The binder covers a largely helical face of its target, an anti-sigma factor antagonist from a Gammaproteobacteria bacterium. Hydrophobic side chains run through this patch, with arginines along its borders. The binder is a nanobody, numbered sequentially along its chain rather than by an antibody scheme. Every structure and outcome here is a computed prediction, and none comes from a laboratory experiment.

Target sequence: MNVSTEVNNTITVARLDGRLDAAAVRNYRDELKKTTEGLDKWMILNMENVDFIDSSGLGLIVSLVRNARENNADVAISNLSAQAQTLFELTRMTRIFSIYADENSALESLS

Starting nanobody: EVQLVESGGGLVQAGGSLRLSCVASGITVSEYYLAWYRQPPGNERDWVATIFLDTTDYADSVKGRFTVSRDNAKNTLYLQMNSLEPEDTATYYCWDLMNDIWGQGTLVTVSS

This is the structural model for those sequences.
């Protein structure tokens, strides 16, 4: 998995590419956690290119949201695949977290 | 080692109340994404309620009757169940999403 990060008008956008599994968590947890500690207010986690996610990946997303909210910021999620959307619905993350169909919708709403 | 242990289940008449407990070890209930699920006899596990930080949410079938809460000093998650109906009969489980750990369950039987 690869991660790219940019800042767009005070909103940090992290774009994930690949599998969000236990290996990805081991490789990127500390970097992404550090990013949530430096937010102005919002991070968008763009999952357009995430083609697989399991319970380890969900746990990572939840931990990032927790860390952001503890630092008076938040994480929005965009571009869920059909598989990821099903998993988010089954675990009720869609009812608790800020989720957008795509990155542009998230940027417009959170600006 | 993360462990979740449910208790408080039993037999109750329709209209009655029960409070379920889920004692956690290896995690801090105030910091984790925790949920109650239930499995009616012969059926799949169904989501009941979630608590994460200051946010709670409930299945439509239990809204207004069930309340999820926690006691941080006891590291315990609660499910207060009021106005119980026979359809609430199930084994109730607590779940830690972040570690994907389930408790062993506690049986609630609601008689008509």
């Amino acid at each position: 998995m690869n991660v790219s990060t940019e800042v767009n008008n005070t909103i940090t956008v992290a774009r994930l590419d690949g599998r969000l599994d236990a290996a990805a968590v081991r490789n990127y947890r500390d970097e992404l956690k550090k990013t949530t500690e430096g937010l102005d207010k919002w991070m968008i986690l763009n999952m357009e290119n995430v083609d697989f996610i399991d319970s380890s990946g969900l746990g990572l997303i939840v931990s990032l949201v927790r860390n952001a909210r503890e630092n008076n910021a938040d994480v929005a999620i965009s571009n869920l695949s059909a598989q990821a959307q099903t998993l988010f619905e089954l675990t009720r993350m869609t009812r608790i977290f800020s989720i957008y169909a795509d990155e542009n919708s998230a940027l417009e709403s959170l600006s | 080692e993360v462990q979740l242990v449910e208790s408080g289940g039993g037999l109750v008449q329709a209209g009655g109340s029960l409070r379920l407990s889920c004692v956690a070890s290896g995690i801090t209930v105030s910091e984790y994404y925790l949920a109650w699920y239930r499995q009616p006899p012969g059926n799949e596990r169904d989501w009941v309620a979630t608590i994460f930080l200051d946010t709670t949410d409930y299945a439509d079938s239990v809204k207004g009757r069930f309340t999820v809460s926690r006691d941080n000093a006891k590291n315990t998650l609660y499910l207060q169940m009021n106005s119980l109906e026979p359809e609430d009969t199930a084994t109730y489980y607590c779940w830690d999403l972040m570690n994907d750990i389930w408790g062993q369950g506690t049986l609630v039987t609601v008689s008509s």

At the start, the nanobody's Y33 in CDR1 and F52 in CDR2 lie against a hydrophobic patch formed by the target's V62, V65, M93, I96 and F97. CDR3 reaches the target's S55, L58 and T91, while framework W47 rests against its R92 and R95. Each variant carries one or more swaps in the nanobody and is compared with the parent, the best design so far.

F52→L ranks far worse. The parent's ring touches the target's V62, V65, R66 and F97, but with leucine the nanobody cannot be placed with confidence. Leucine is still hydrophobic, so the site probably needs the reach and flat face of the ring as well.

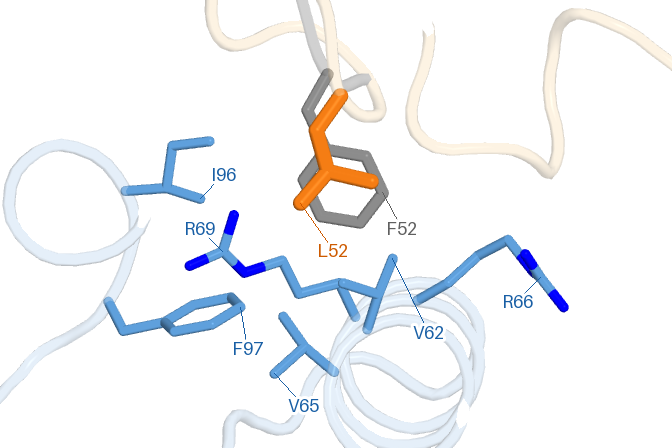
F52→L near target V62, V65, R66 and F97, with the old side chain gray, the new one orange and target residues blue. These views use one predicted model apiece and draw its polar contacts as dashes; the description keeps to bonds found in a majority of the models.

With T55→G + D57→F in CDR2, predicted binding is much weaker. The nanobody's T55 normally touches target I96, and its D57 forms a salt bridge with target R95. The variant removes both side chain and charge, and has no reliable pose. Either loss could be responsible.

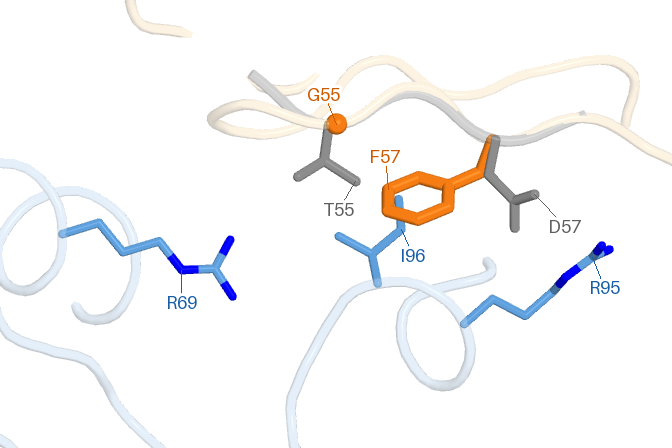
T55→G + D57→F, laid onto the parent's pose, near target R69, R95 and I96.

Y33→K ranks far below the parent. The tyrosine lies among the target's V62, M93, I96 and F97 and hydrogen-bonds to the backbone of T91. Lysine yields no dependable complex, plausibly because it brings a charge into hydrophobic surroundings and lacks a ring to fill them.

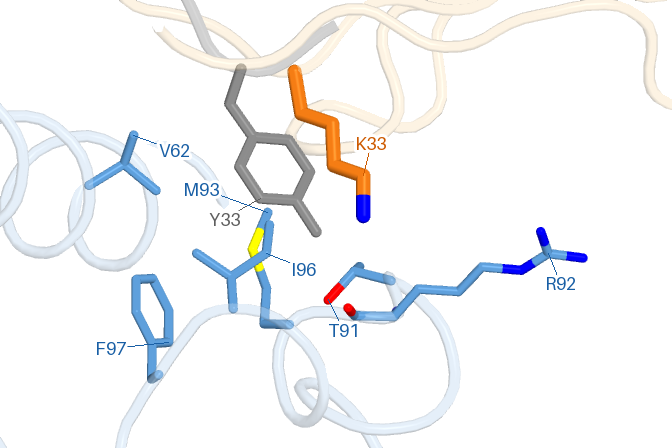
Y33→K among target V62, T91, M93, I96 and F97.

For E31→D + Y33→T, both in CDR1, the ranking is also much worse, and the pose is uncertain. The nanobody's E31 meets target R66, and aspartate keeps its charge on a shorter arm. Threonine is a more drastic change, likely too short to span the space tyrosine occupies, though this pair alone cannot separate the effects.

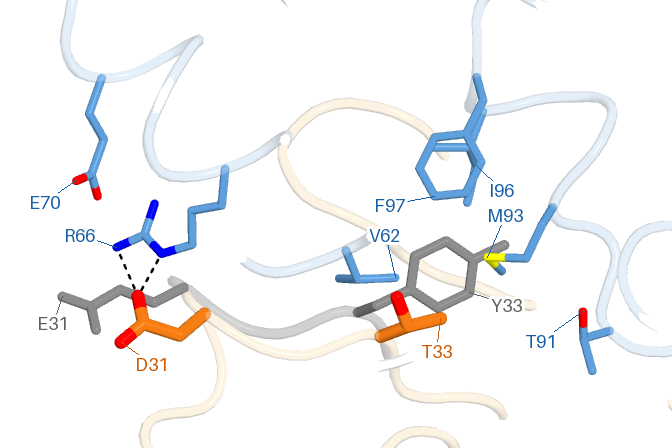
E31→D + Y33→T near target V62, R66, E70, M93 and F97.

L53→D + T55→I makes predicted binding far weaker. In the parent, CDR2's L53 leans on the target's R66 and R69, and T55 on its I96. An acid beside arginines and a hydrophobe beside isoleucine both look reasonable, yet no convincing complex forms. Arginine has a long nonpolar stem, which may suit leucine better, but the blame cannot be assigned to either swap.

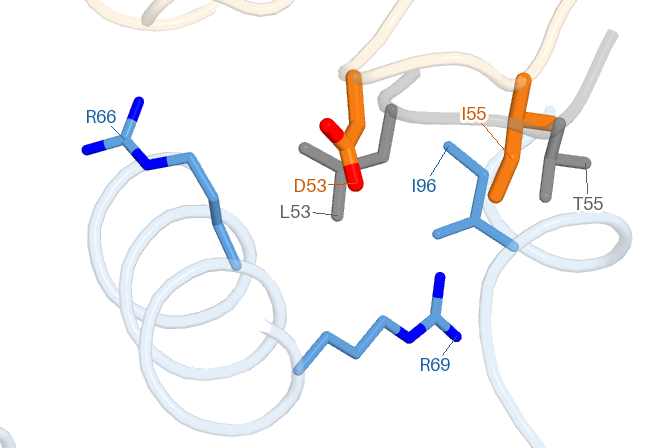
L53→D + T55→I beside target R66, R69 and I96.

E31→D + Y33→F ranks about level with the parent, which stays in place. D31 keeps the backbone hydrogen bond and contact with target R66, although it sits near the like charge of target E70. F33 loses the bond to T91 but retains the hydrophobic contacts. This variant differs from E31→D + Y33→T only at position 33, so threonine accounts for that earlier collapse, and the ring appears to be what matters most.

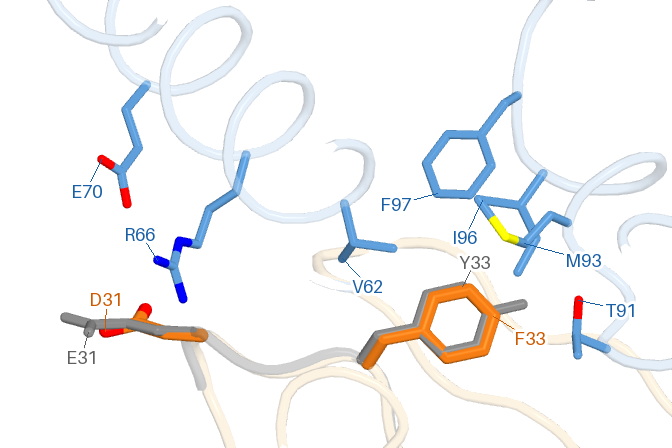
E31→D + Y33→F near target V62, R66, E70, T91 and F97.

With E31→A + Y58→F, predicted binding is stronger, and both swaps are carried into the new parent. A31 still touches target R66 and keeps the backbone bond, which needs no acidic side chain. At position 58, just beyond D57, the backbone bond to target R95 gives way to a glancing contact, and framework Y37 loses its bond to the backbone of target L90. These losses do not explain a gain. Removing an acid near target E70 may help, but neither swap is tested alone.

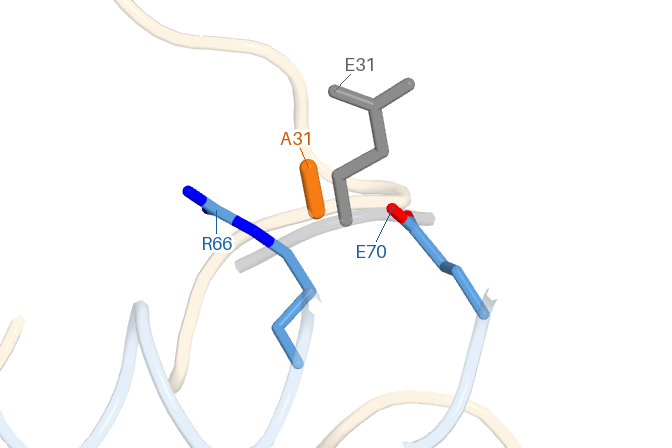
E31→A beside target R66 and E70.

W95→N ranks far worse than this new parent. The CDR3 tryptophan rests against target T91, and with a small polar asparagine the binding mode is unresolved. The large ring may support the nanobody's own loop as well as covering the target.

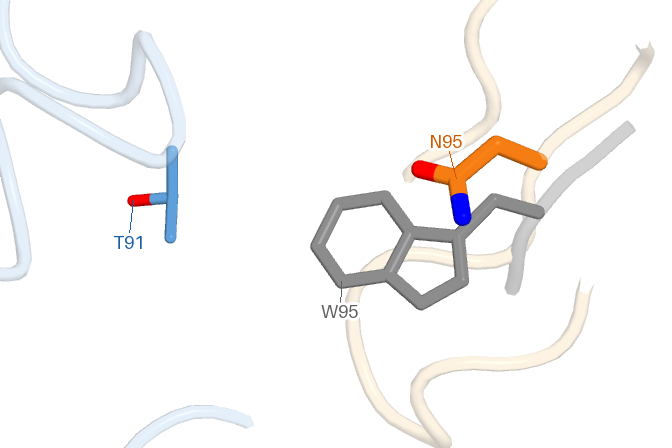
W95→N next to target T91.

The pair L53→I + L97→F gives much weaker predicted binding and no trustworthy pose. Isoleucine changes the branching beside target R66 and R69, while phenylalanine adds bulk where CDR3's L97 fits against target L58, T91 and M93. Both swaps stay hydrophobic, which suggests a problem of shape at one site or both.

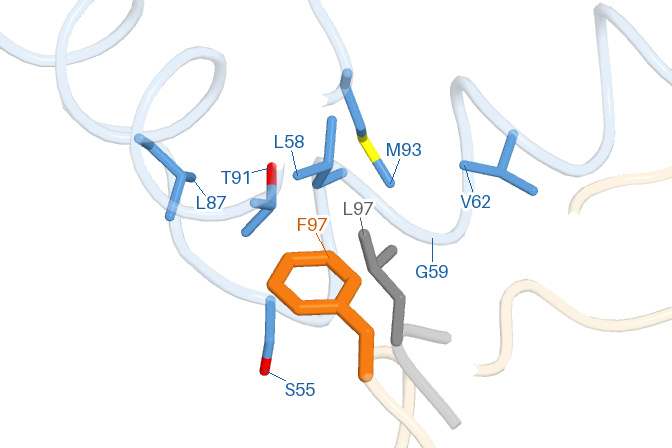
L97→F near target L58, G59, V62, L87, T91 and M93.

F58→P ranks better and joins A31 in the parent. Like the phenylalanine, proline only grazes target R95, and the nanobody's T55 loses its contact with target I96, so the contacts offer no explanation. Proline restricts the backbone and may steady the stretch that carries D57.

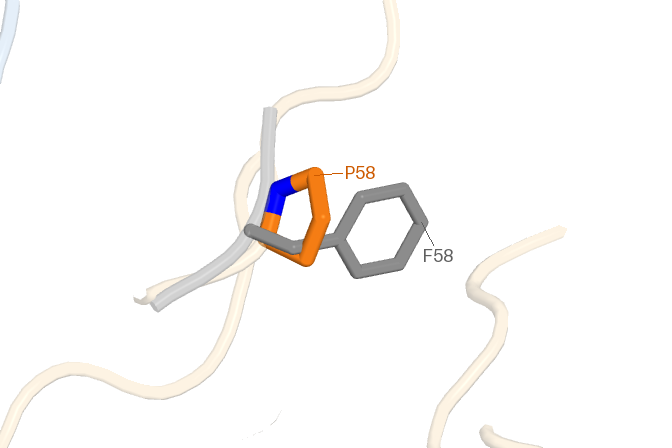
F58→P, with no target residue close enough to be drawn.

For Y32→H + Y33→R, predicted binding is far weaker, with no secure placement on the target. The nanobody's Y32 only brushes target R66. Its Y33, in the current parent, keeps its hydrophobic neighbors and hydrogen-bonds to the backbone of target T91, R92 and M93. Position 33 therefore has more to lose, although both residues change together.

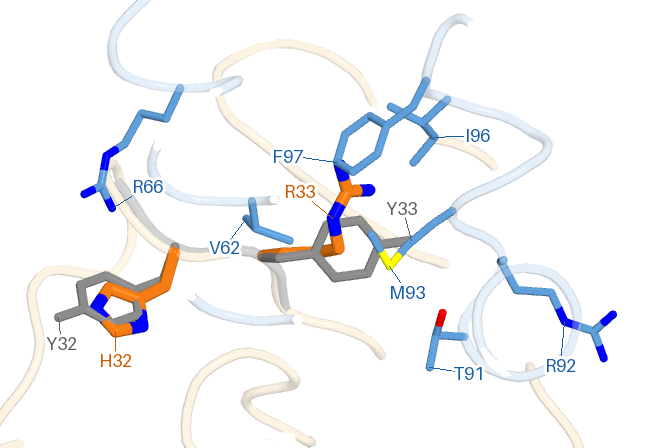
Y32→H + Y33→R, laid onto the parent's pose, near target V62, R66, T91, M93 and F97.

Y33→R alone ranks far worse too, again without a credible pose, so it is sufficient to cause such a drop. Arginine can donate hydrogen bonds, but like lysine it presumably pays heavily for placing a charge against the target's V62, M93, I96 and F97.

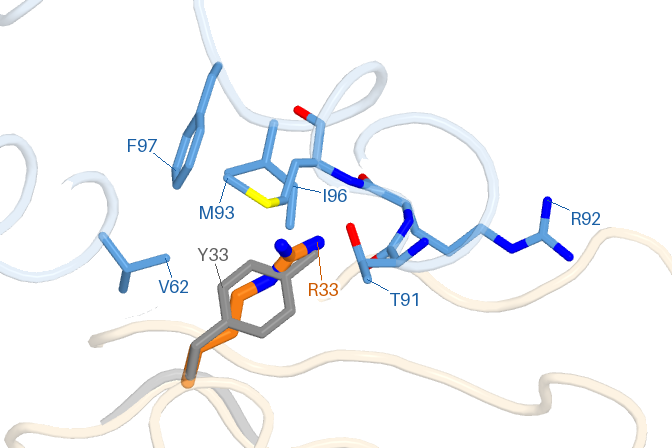
Y33→R, laid onto the parent's pose, among target V62, M93, I96 and F97.

A31→L + L53→F leaves predicted binding much weaker. L31 touches target R66 and E70 but loses the backbone bond to R66, while F53 stays against R66 and R69. Elsewhere, the nanobody's F52 and T55 gain contact with target I96, and its D60 forms a salt bridge with R95. However, Y33 loses its bonds to target R92 and M93, along with its packing against M93. The added bulk seems to shift the nanobody, and the new contacts apparently do not compensate.

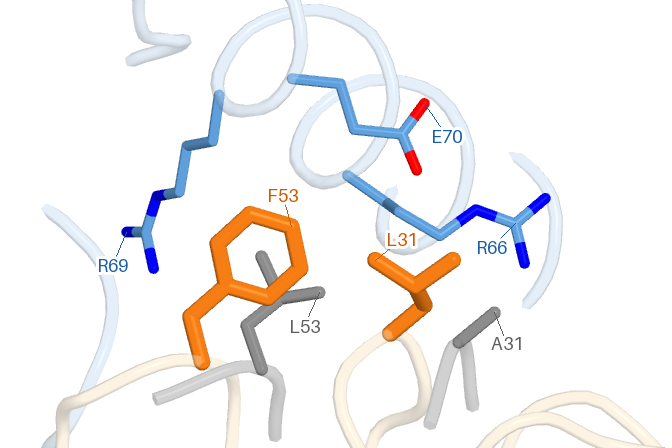
A31→L + L53→F beside target R66, R69 and E70.

Y33→F on its own ranks worse. The ring keeps its hydrophobic partners, and the nanobody's F52 gains contact with target I96, but the bonds to the backbone of T91, R92 and M93 disappear with the hydroxyl. The earlier variant containing F33 holds level, but it also carries D31, and its parent's tyrosine bonds only to T91. The hydroxyl may be worth more now that it is more fully engaged.

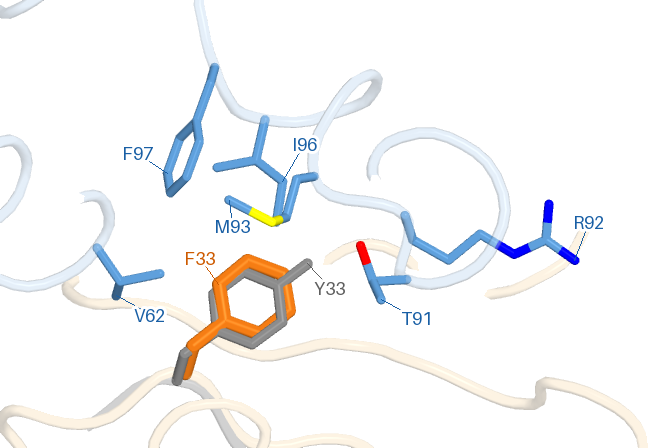
Y33→F among target V62, T91, R92, M93, I96 and F97.

With Y33→T + W95→F, the ranking falls far below the parent's and the complex is poorly defined. Both swaps shrink residues that meet target T91. Threonine is already implicated at position 33, so this says little about whether phenylalanine could replace the tryptophan.

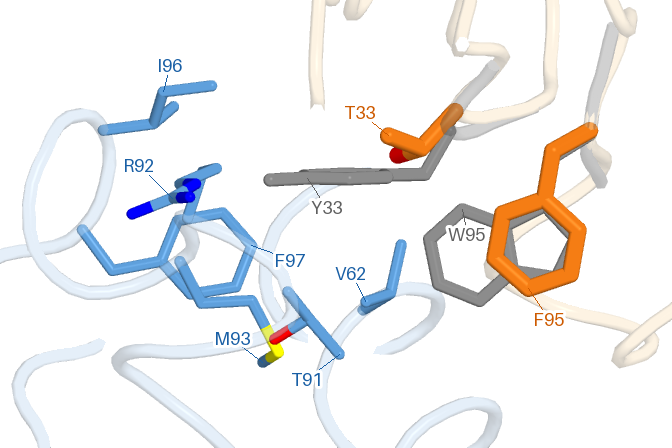
Y33→T + W95→F, laid onto the parent's pose, near target V62, T91, M93 and F97.

F52→Q weakens predicted binding sharply. A flexible polar amide replaces the ring that meets target V62, V65, R66 and F97, and no reliable pose remains. Together with the leucine result, this suggests that the site wants a large aromatic surface.

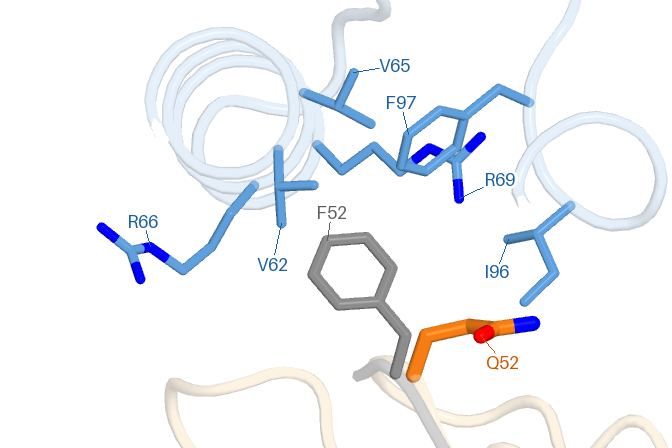
F52→Q, laid onto the parent's pose, near target V62, V65, R66 and F97.

L53→I by itself ranks worse. Isoleucine touches the same target residues, R66 and R69, so any cause lies in finer geometry, perhaps its branch close to the backbone. The drop is milder than for L53→I + L97→F, hinting that F97 in the nanobody adds harm, though the parents differ.

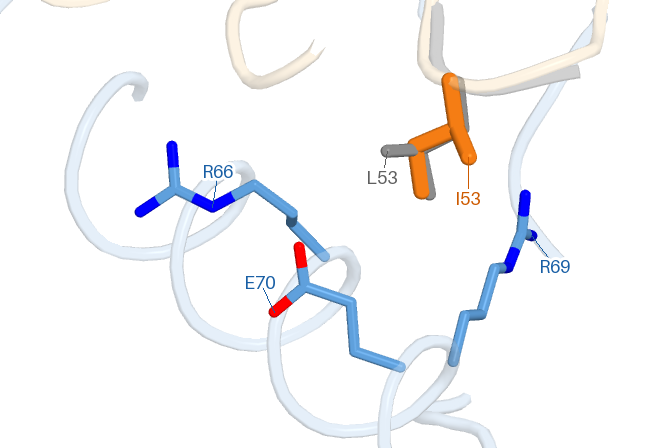
L53→I beside target R66, R69 and E70.

For A31→W, predicted binding is weaker. Tryptophan preserves the backbone bond to target R66 and adds packing against R66 and E70. The extra contact brings no benefit, possibly because a bulky ring crowds this charged edge.

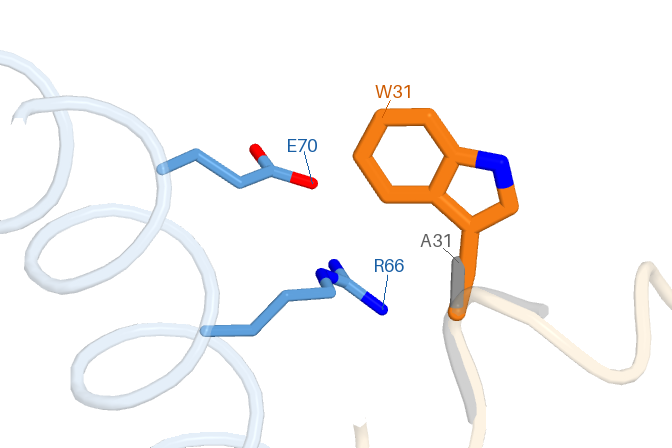
A31→W beside target R66 and E70.

D57→Y + P58→G ranks far worse. Y57 lies against target R95 and I96 but cannot make the salt bridge, while G58 regains a backbone bond to R95. The nanobody's F52 picks up target R69 and I96, and L53 picks up E70, yet Y33 again loses its bonds to R92 and M93 and its packing against M93. The missing charge, a looser backbone, or both may underlie this shift.

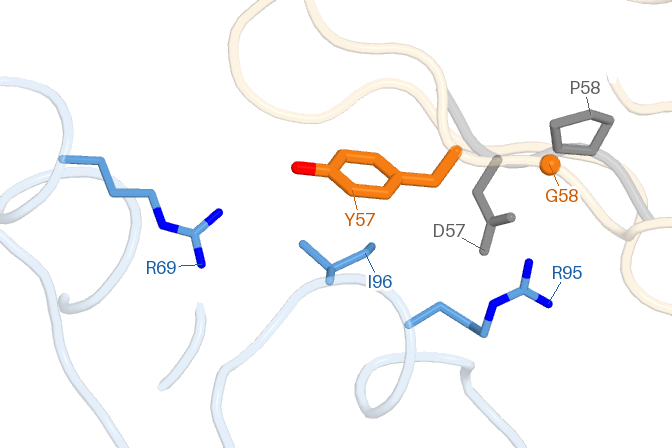
D57→Y + P58→G, near target R69, R95 and I96.

The best design overall is the parent carrying E31→A + Y58→P relative to the start, with proline reached by way of phenylalanine. It ranks far better than the starting nanobody, and its predicted interface is moderately confident. In this complex, the bond from the nanobody's Y37 to the backbone of target L90 is present again.

Final nanobody: EVQLVESGGGLVQAGGSLRLSCVASGITVSAYYLAWYRQPPGNERDWVATIFLDTTDPADSVKGRFTVSRDNAKNTLYLQMNSLEPEDTATYYCWDLMNDIWGQGTLVTVSS

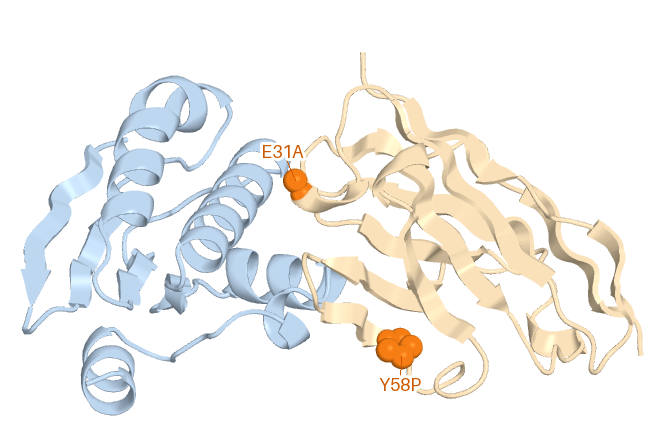
The whole final complex, with the target pale blue, the binder pale orange and side chains that differ from the start as orange spheres.

The predictions favor a binder that covers the target's hydrophobic patch with aromatic rings: phenylalanine at 52, and tyrosine at 33 with its hydroxyl reaching the target backbone from T91 to M93. They favor keeping tryptophan at 95 against target T91 and leucine at 53 against target R66 and R69. An acid at 57 opposite target R95 and leucine at 97 also look worth keeping, although those positions change only in combination with others. The framework's Y37 and W47, CDR2's T50, and CDR3's M98 and D100 contribute contacts but are untested.

At the edges, the predictions favor proline at 58 and a small residue at 31, where the bond to target R66 comes from the backbone. They argue against charged or small side chains at 33, losing the ring at 52, and adding bulk at 31. Above all, they disfavor gaining peripheral contacts at the cost of Y33's fit against the target.